# A nanobody against UPF0102 protein A2083_08555

The target was UPF0102 protein A2083_08555, from unclassified Gemmatimonadota.

Target sequence: MLKSDPSTWTDPRHRAGVAAERLAAELLRREGYEVLEHRYRFHRHDVDLVARRGATVVFVEVKVRTGTAYGGAAQAITPRKRLELTRAASAWLQRHGRPEDGARFDVIAVDADRVEWLQSAFRPGWR

Starting nanobody, numbered sequentially along the chain: QVQLQESGGGLVQPGGSLRLSCAASGTIFSFPSMGWYRQAPGKERELVASIYNGVLKFYAESVEGRFTISRDNVKNTLYLQMNSLKPEDTAMYYCRDELTGSWGQGTQVTVSS

Modelled complex:
């Protein structure tokens, strides 16, 4: 289990983000994925989760929602965020990937009592 | 501009293997997205696999674990290694440069006993 930096533990928004990432990781594990990384750092950007099932490595963006409004996982990922995730995934696969590994980019949106999982939210080169 | 030529298709029995090649020529091509698509009779053309930046590989669920996309940057050649072939894989296979939208002419793959 990844431990947060103690200096951030009193920030409610940061604690909510850490809790959401733990719930997303549990969902992934229930669906047969092995969680390989929590907050994989590449330059100034983090990939919230990296997980694998078979020959598929999934790079996950976790979104936290609050209140009664639910934005959902279908909310588009910005082009800049897509680029950041793409660069981080490329770096991870070069260091840790197997030749047969495919990549997938997912979004998991967490509400207080619900989790929504959008698989294959985008693919690089669609711009 | 970019010209794409597929090869390596043929007739193979179920469980067999083929390796498709897509030779790129014309303007020197730096690391955009390239992909393999297929079209079976009466069906729409569908993505089989794509590769971005030489490293990121995406696969259709139906071929995951059986097919491997790769690229030889020296030869400017895109490959699709197809293992454990099934009759459902029978199709015309096309190479595509995802950045420019250019298509190759296609190579036929037929999986039949």
């Amino acid at each position: 289990m990844l431990k947060s930096d103690p200096s951030t533990w009193t920030d409610p928004r940061h604690r909510a983000g850490v809790a959401a990432e733990r719930l997303a990781a549990e969902l992934l594990r229930r669906e047969g994925y092995e969680v390989l990384e929590h907050r994989y750092r590449f330059h100034r950007h983090d990939v919230d989760l990296v997980a694998r099932r078979g020959a598929t490595v999934v790079f996950v963006e976790v979104k936290v929602r609050t209140g009664t409004a639910y934005g959902g996982a279908a909310q588009a990922i910005t082009p800049r965020k897509r680029l950041e995730l793409t660069r981080a995934a490329s770096a991870w696969l070069q260091r840790h990937g197997r030749p047969e590994d495919g990549a997938r980019f997912d979004v998991i949106a967490v509400d207080a009592d619900r989790v929504e999982w959008l698989q294959s939210a985008f693919r690089p080169g669609w711009r | 501009q970019v010209q794409l030529q597929e090869s390596g298709g043929g007739l193979v029995q179920p469980g067999g293997s083929l390796r498709l090649s897509c030779a790129a020529s014309g303007t020197i091509f730096s690391f955009p997205s390239m992909g393999w698509y297929r079209q079976a009779p009466g069906k729409e053309r569908e993505l089989v696999a794509s590769i971005y930046n030489g490293v990121l590989k995406f696969y259709a669920e139906s071929v995951e674990g059986r097919f491997t996309i790769s690229r030889d940057n020296v030869k400017n050649t895109l490959y699709l290694q197809m293992n454990s072939l099934k009759p459902e894989d029978t199709a015309m296979y096309y190479c595509r440069d995802e950045l420019t939208g250019s298509w190759g002419q296609g190579t036929q793959v037929t999986v039949s006993s």

All structures and binding effects described here were predicted by computation, and none was measured.

## CDR2 and its neighbouring loops

The first design made the swap Y59K in the nanobody's CDR2, where the tyrosine lay against G102 in a target loop. The result was a predicted loss, and the starting nanobody remained the parent sequence, the one on which new swaps were made. The variant could not be placed reliably on the target. A flat ring can rest on the exposed backbone of a glycine, and a flexible, charged lysine was probably a poor substitute.

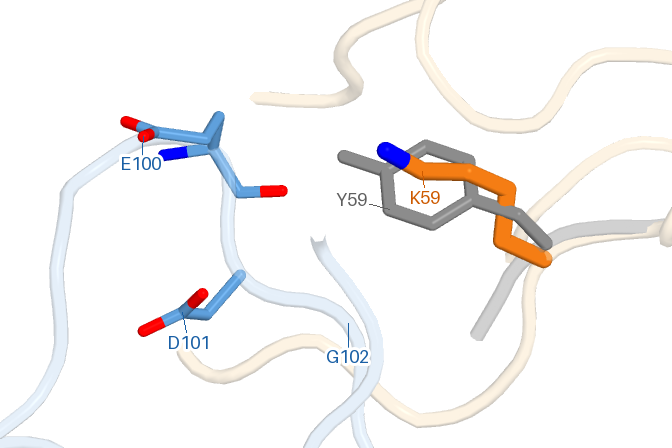
Y59K laid onto the parent's pose near target E100, D101 and G102, with the old side chain in gray, the new one in orange and target residues in blue. In every panel, a dashed line is a polar contact in that particular model; the discussion ignores those that don't recur across predictions.

Y59H replaced the same tyrosine over target G102 with histidine. Predicted binding was about unchanged, and the swap was not kept. H59 only grazed target E100 and G102. Binder L56 picked up target P124, while binder L47 lost target R123 and binder F58 lost target A103 and F105. A smaller aromatic ring seemed an adequate stand-in for tyrosine.

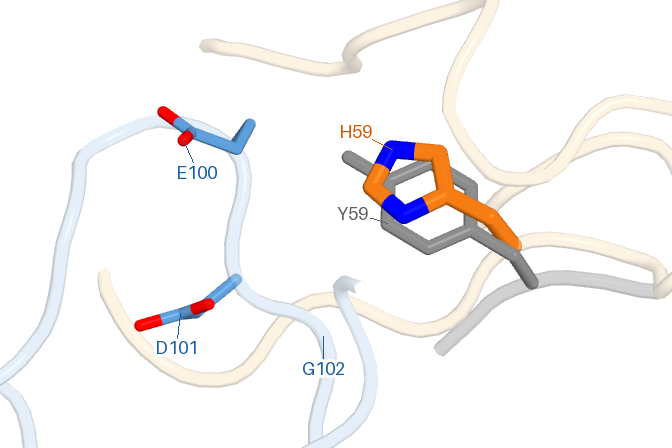
Y59H beside target E100, D101 and G102.

P32N+E98N+L99D combined a CDR1 swap with two in CDR3. Binder P32 and L99 had no steady contact with the target, and E98 merely brushed target R123 and G125. The combination was expected to make little difference, so the parent sequence stayed. N98 settled against target W126, while N32 and D99 found no lasting partner. Binder S33 and L47 gained target G125 and W126 respectively, and binder V55 lost target L93. The added contacts brought no clear net benefit.

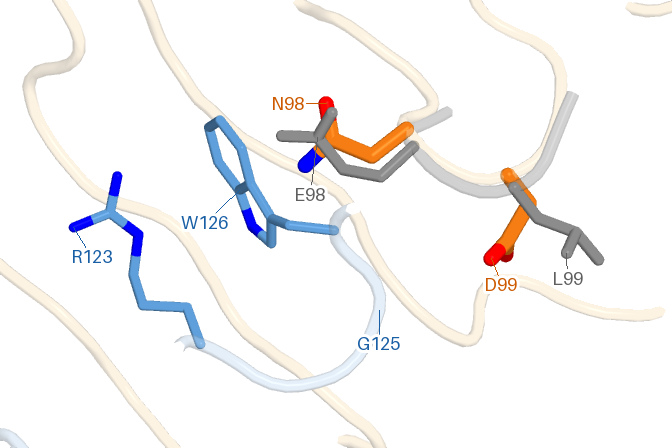
E98N+L99D with target R123, G125 and W126.

Y52S put a serine in place of the CDR2 tyrosine that touched target T86, on a helix, and P124, in the C-terminal tail. This swap was expected to hurt and was dropped. No dependable model of the complex emerged, but serine was probably too short to span those two parts of the target.

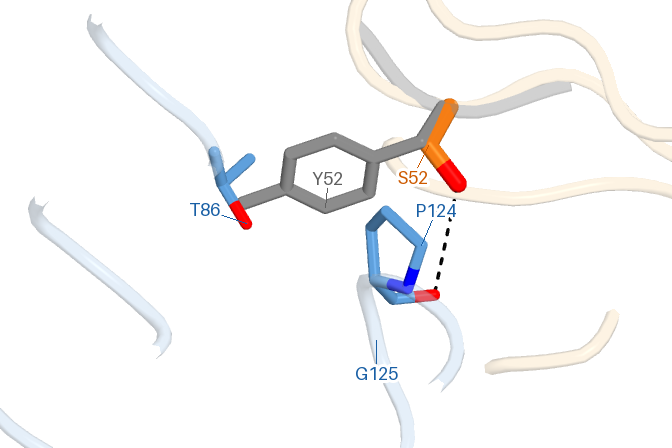
Y52S with target T86, P124 and G125.

L56E changed a CDR2 leucine that nestled among A89, S90 and L93 of the target helix and F105 of a target strand. The predicted loss was large, and leucine stayed. The variant's position on the target was uncertain. Glutamate pays heavily for leaving water, and this mostly nonpolar patch likely offered little to compensate a buried charge.

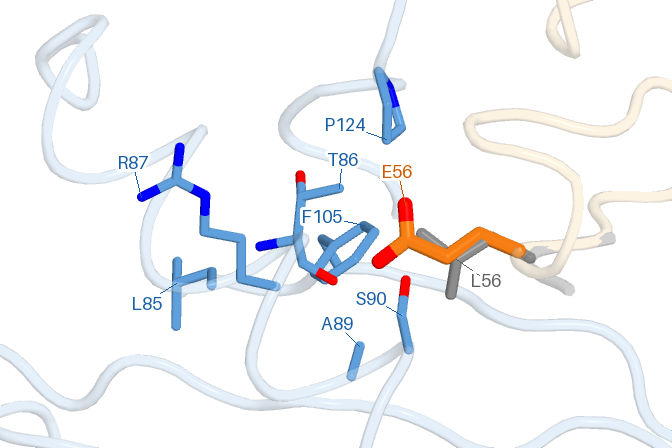
L56E laid onto the parent's pose among target L85, T86, R87, A89, S90, F105 and P124.

Y59V returned to the tyrosine lying on target G102. It was expected to hurt badly and was discarded. The variant had no trustworthy pose to inspect. Taken with lysine and histidine, valine suggested that this position needed a flat ring, which a short, branched side chain could not replace merely by being hydrophobic.

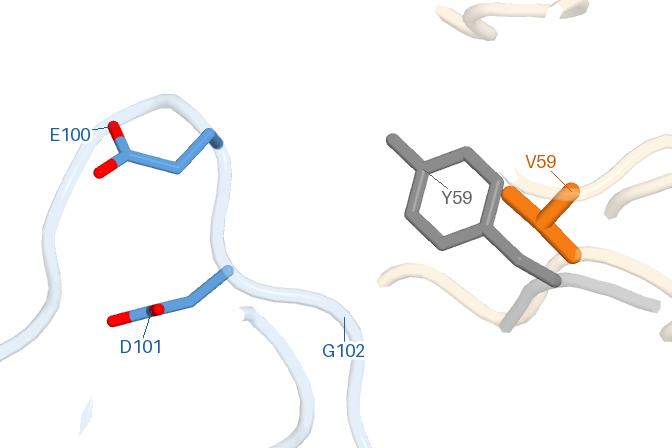
Y59V near target E100, D101 and G102.

V55Y enlarged a CDR2 valine that rested on L93 and Q94 of the target helix. The predicted effect was neutral, and valine was retained. Y55 touched target Q94 but no longer L93. The position probably lay at the rim of the interface, with room for a ring but little for it to gain.

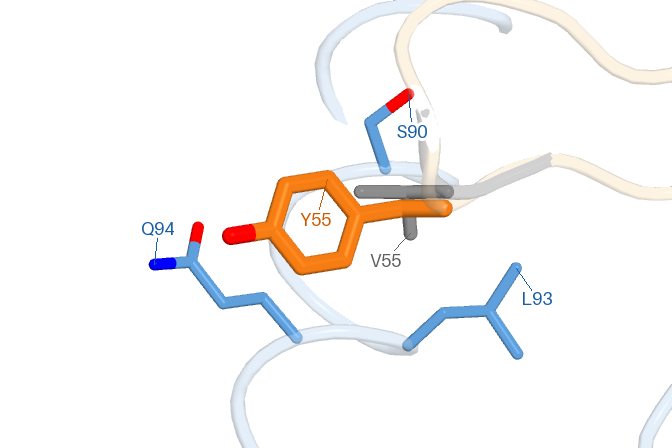
V55Y against target S90, L93 and Q94.

## Between the target's helix and tail

S50E placed a glutamate at the start of CDR2, where serine had scarcely reached target R123. It gave a predicted gain, and this design became the parent sequence. E50 formed a salt bridge with target R123, although binder V55 slipped off target L93. The longer, negative side chain probably closed the gap to the arginine. Unlike the glutamate tried at position 56, this one had an opposite charge to pair with.

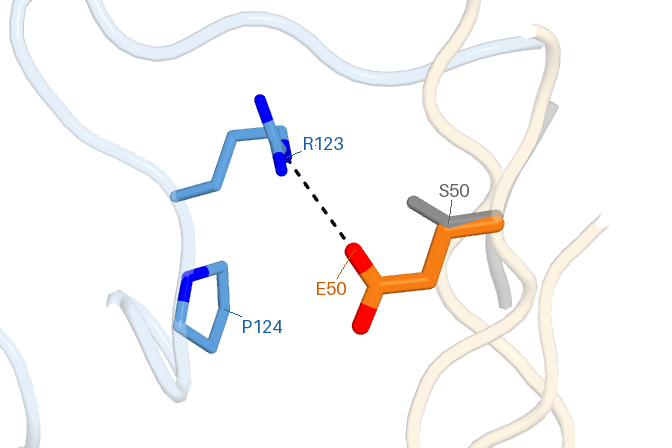
S50E with target R123 and P124.

On that background, Y52W exchanged the tyrosine touching target T86 and P124 for tryptophan. The swap was expected to help and was carried forward alongside E50. W52 lay over target P124 and G125, giving up T86. Nearby, binder N53 gained a hydrogen bond to target S90, and binder V55 regained target L93. Proline and glycine both offer good surfaces for aromatic rings, and the broader indole may have covered them better while seating the rest of CDR2 against the helix.

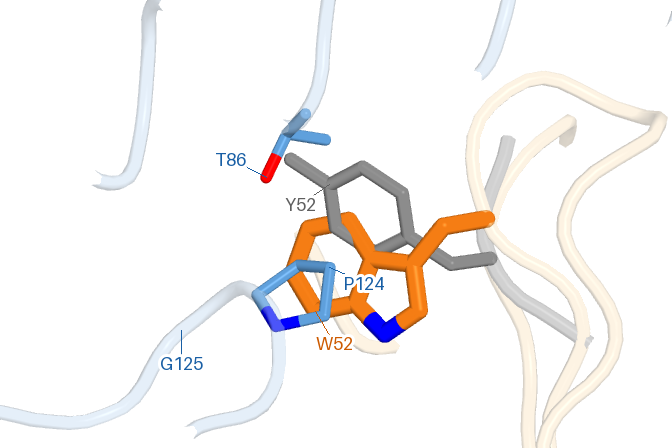
Y52W with target T86, P124 and G125.

L56Y introduced a ring at the leucine that now contacted target T86, A89, S90 and L93. A large predicted loss followed, leaving the parent sequence as it was. No convincing bound arrangement was found. Tyrosine is longer and more rigid than leucine, and it probably did not fit the space beside the helix.

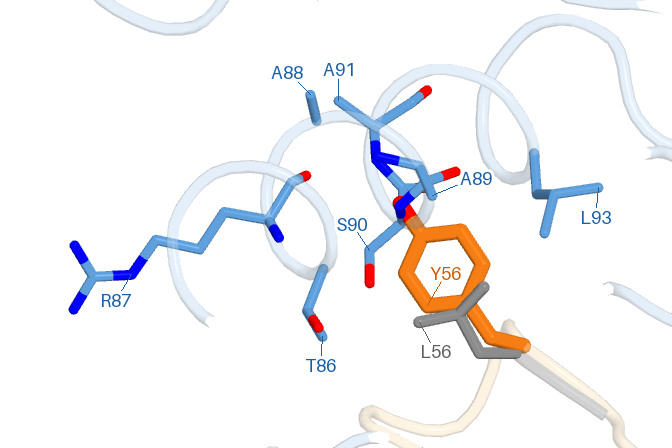
L56Y laid onto the parent's pose beside target T86, R87, A88, A89, S90, A91 and L93.

W52F substituted phenylalanine for the tryptophan covering target P124 and G125. This was expected to hurt, so tryptophan stayed. F52 touched target T86 and P124, as the original tyrosine had, and the hydrogen bond from binder N53 to target S90 disappeared. Together, the variants at position 52 suggested that the breadth of the ring mattered as well as its aromatic character.

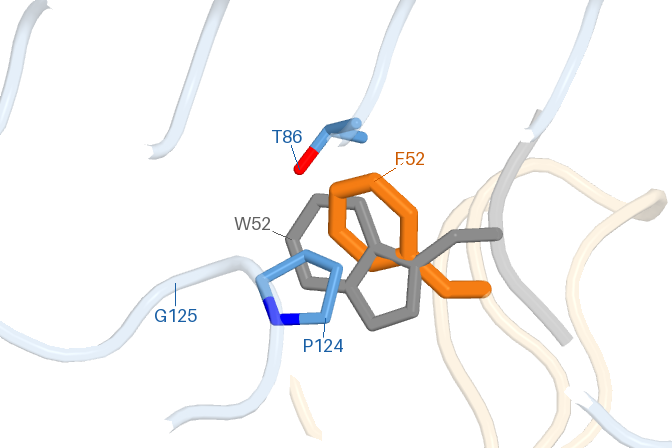
W52F with target T86, P124 and G125.

F29S+S30N+F58H altered two CDR1 residues that had no steady target contact, along with the CDR2 phenylalanine that lay against target A103, F105, R123 and P124. The outcome was a predicted gain, and all three swaps entered the parent sequence. S29 and N30 still had no steady partner, and H58 kept only target R123 and P124. Elsewhere, binder framework residue Y37 gained a hydrogen bond to target R123, binder E50 reached target P124, and binder W52 reached target T86. The smaller, more polar histidine may have let its neighbours close around the arginine, but no swap was tested alone, so the credit belonged to the set.

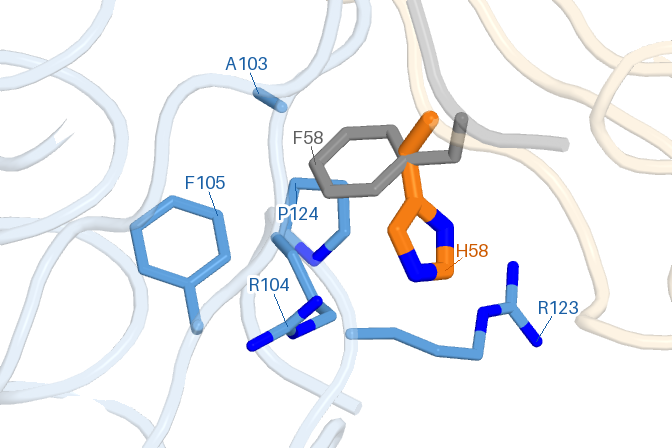
F58H with target A103, R104, F105, R123 and P124.

## CDR3 and the target's C-terminus

E98N, now made alone, changed a CDR3 glutamate that in this parent sequence formed a salt bridge with target R123. It was expected to hurt severely and was not adopted. The variant could not be positioned with confidence, and losing the charge pair was the likely cause. The same swap had been part of a neutral combination when E98 hardly reached the arginine. Its cost may therefore have depended on the surrounding interface, although the earlier companion swaps could also have masked it.

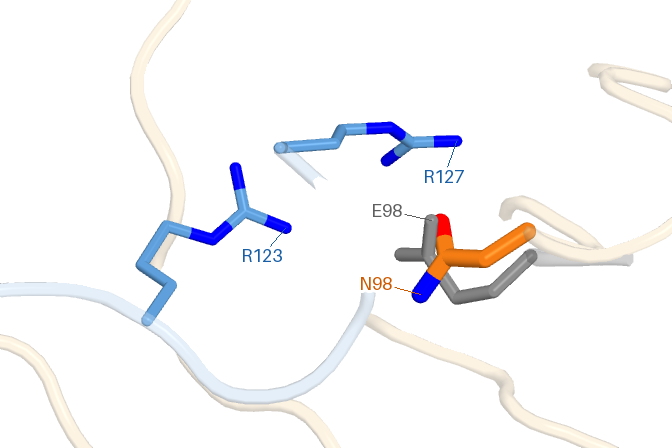
E98N laid onto the parent's pose near target R123 and R127.

R96Q neutralized a CDR3 arginine that sat close to another positive charge, target R127. The design showed a predicted loss, and arginine was kept. Q96 made no lasting target contact, binder L56 lost target T86, and binder Y59 regained target G102. These contacts did not clearly explain the result, since removing a like charge would ordinarily relieve repulsion.

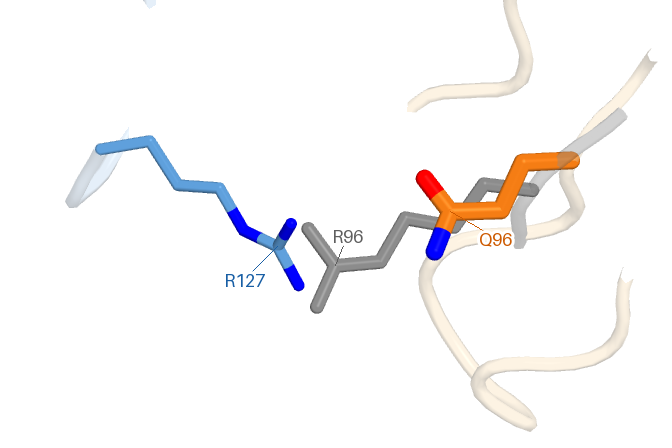
R96Q near target R127.

R96E+E98L+L99W changed the arginine near target R127, the glutamate paired with target R123 and the leucine that by now rested on target W126. Together they produced a large predicted loss, and none was retained. The modelled complex was too uncertain to show new contacts. Removal of the E98 salt bridge was a plausible cause, consistent with E98N, but the effects of the three swaps could not be separated.

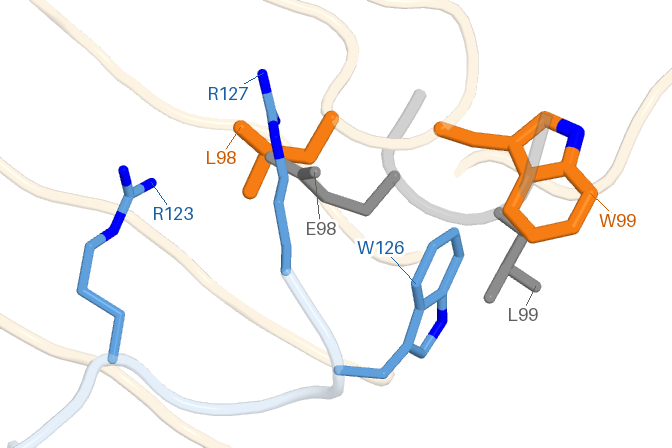
E98L+L99W with target R123, W126 and R127.

## The CDR2 face

L56G removed the side chain of the leucine that at this stage touched target T86, A89, L93, A103, F105 and P124. The swap was expected to hurt greatly, and the parent sequence stood. There was no reliable pose for the variant. Glycine probably left a hydrophobic hollow unfilled and may also have loosened the backbone. With glutamate and tyrosine, it pointed to a site selective for both size and nonpolar character.

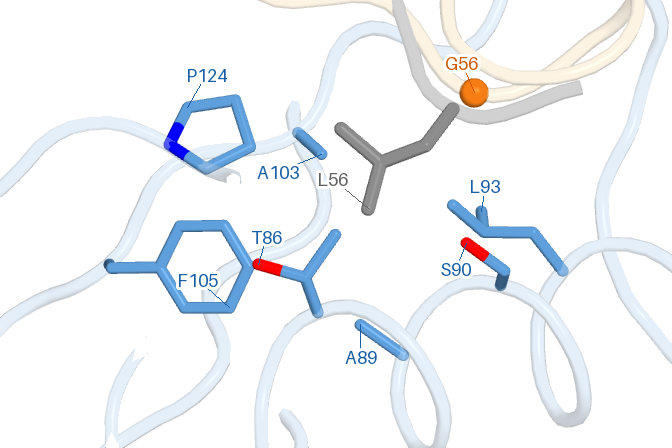
L56G laid onto the parent's pose among target T86, A89, S90, L93, A103, F105 and P124.

E50S+W52Y+H58F restored three starting residues in CDR2. In the parent sequence, E50 paired with target R123 and touched P124, W52 covered target T86, P124, G125 and W126, and H58 lay on target R123 and P124. The predicted loss was large, and the design was set aside. S50 made a hydrogen bond to target R123 in place of the salt bridge, and Y52 kept only target T86 and P124. F58 added target A103, R104 and F105, but binder N53 lost target S90 and binder V55 lost target L93. The result agreed with the earlier single swaps at positions 50 and 52, while leaving the contribution of position 58 unresolved.

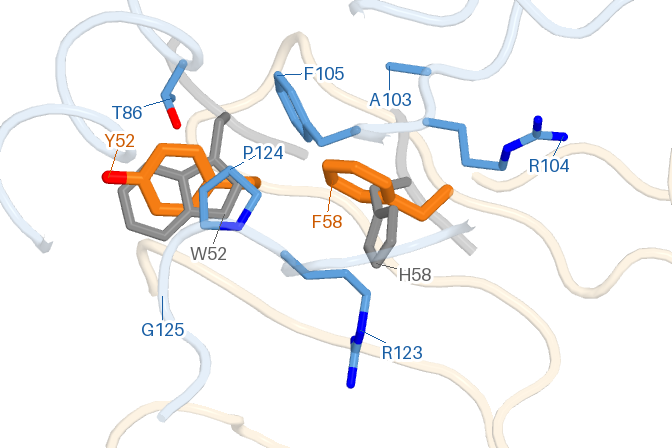
W52Y+H58F with target T86, A103, R104, F105, R123, P124 and G125.

## The whole interface

The best design overall was F29S+S30N+S50E+Y52W+F58H. It represented a large predicted gain over the starting nanobody, and its interface was modelled with confidence.

Final sequence: QVQLQESGGGLVQPGGSLRLSCAASGTISNFPSMGWYRQAPGKERELVAEIWNGVLKHYAESVEGRFTISRDNVKNTLYLQMNSLKPEDTAMYYCRDELTGSWGQGTQVTVSS

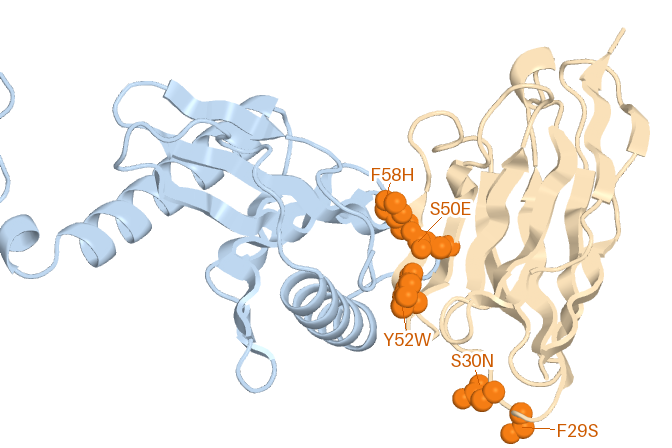
The whole final complex, with the target in pale blue, the binder in pale orange and the side chains that differ from the start as orange spheres.

CDR2 carried most of the modelled interface. Binder N53, V55 and L56 lined the target helix, while binder K57 made hydrogen bonds to the backbone of target P99 and, through its own backbone, to that of target A103. In the tail, target R123 was surrounded by salt bridges from binder E50 and E98, a hydrogen bond from binder Y37, and packing from binder L47 and H58. Binder L99 rested on target W126, and binder E64 hydrogen-bonded to target T56.

The predictions favored a binder with glutamates at positions 50 and 98 to pair with target R123, a broad tryptophan at 52 to cover target P124 and G125, and a leucine at 56 to fill the nonpolar space between the target's helix and strand. They also favored an aromatic ring at binder position 59, and tolerated either valine or tyrosine at 55. Histidine at 58 was supported only in company with the two CDR1 swaps.

The changes to avoid, by the same predictions, were a charge, a bulky ring or glycine at binder position 56, a smaller side chain at 52, lysine or valine at 59, and loss of the acid at 98 once it had engaged target R123. They also favored keeping binder R96 over glutamine, despite the like charge nearby on the target.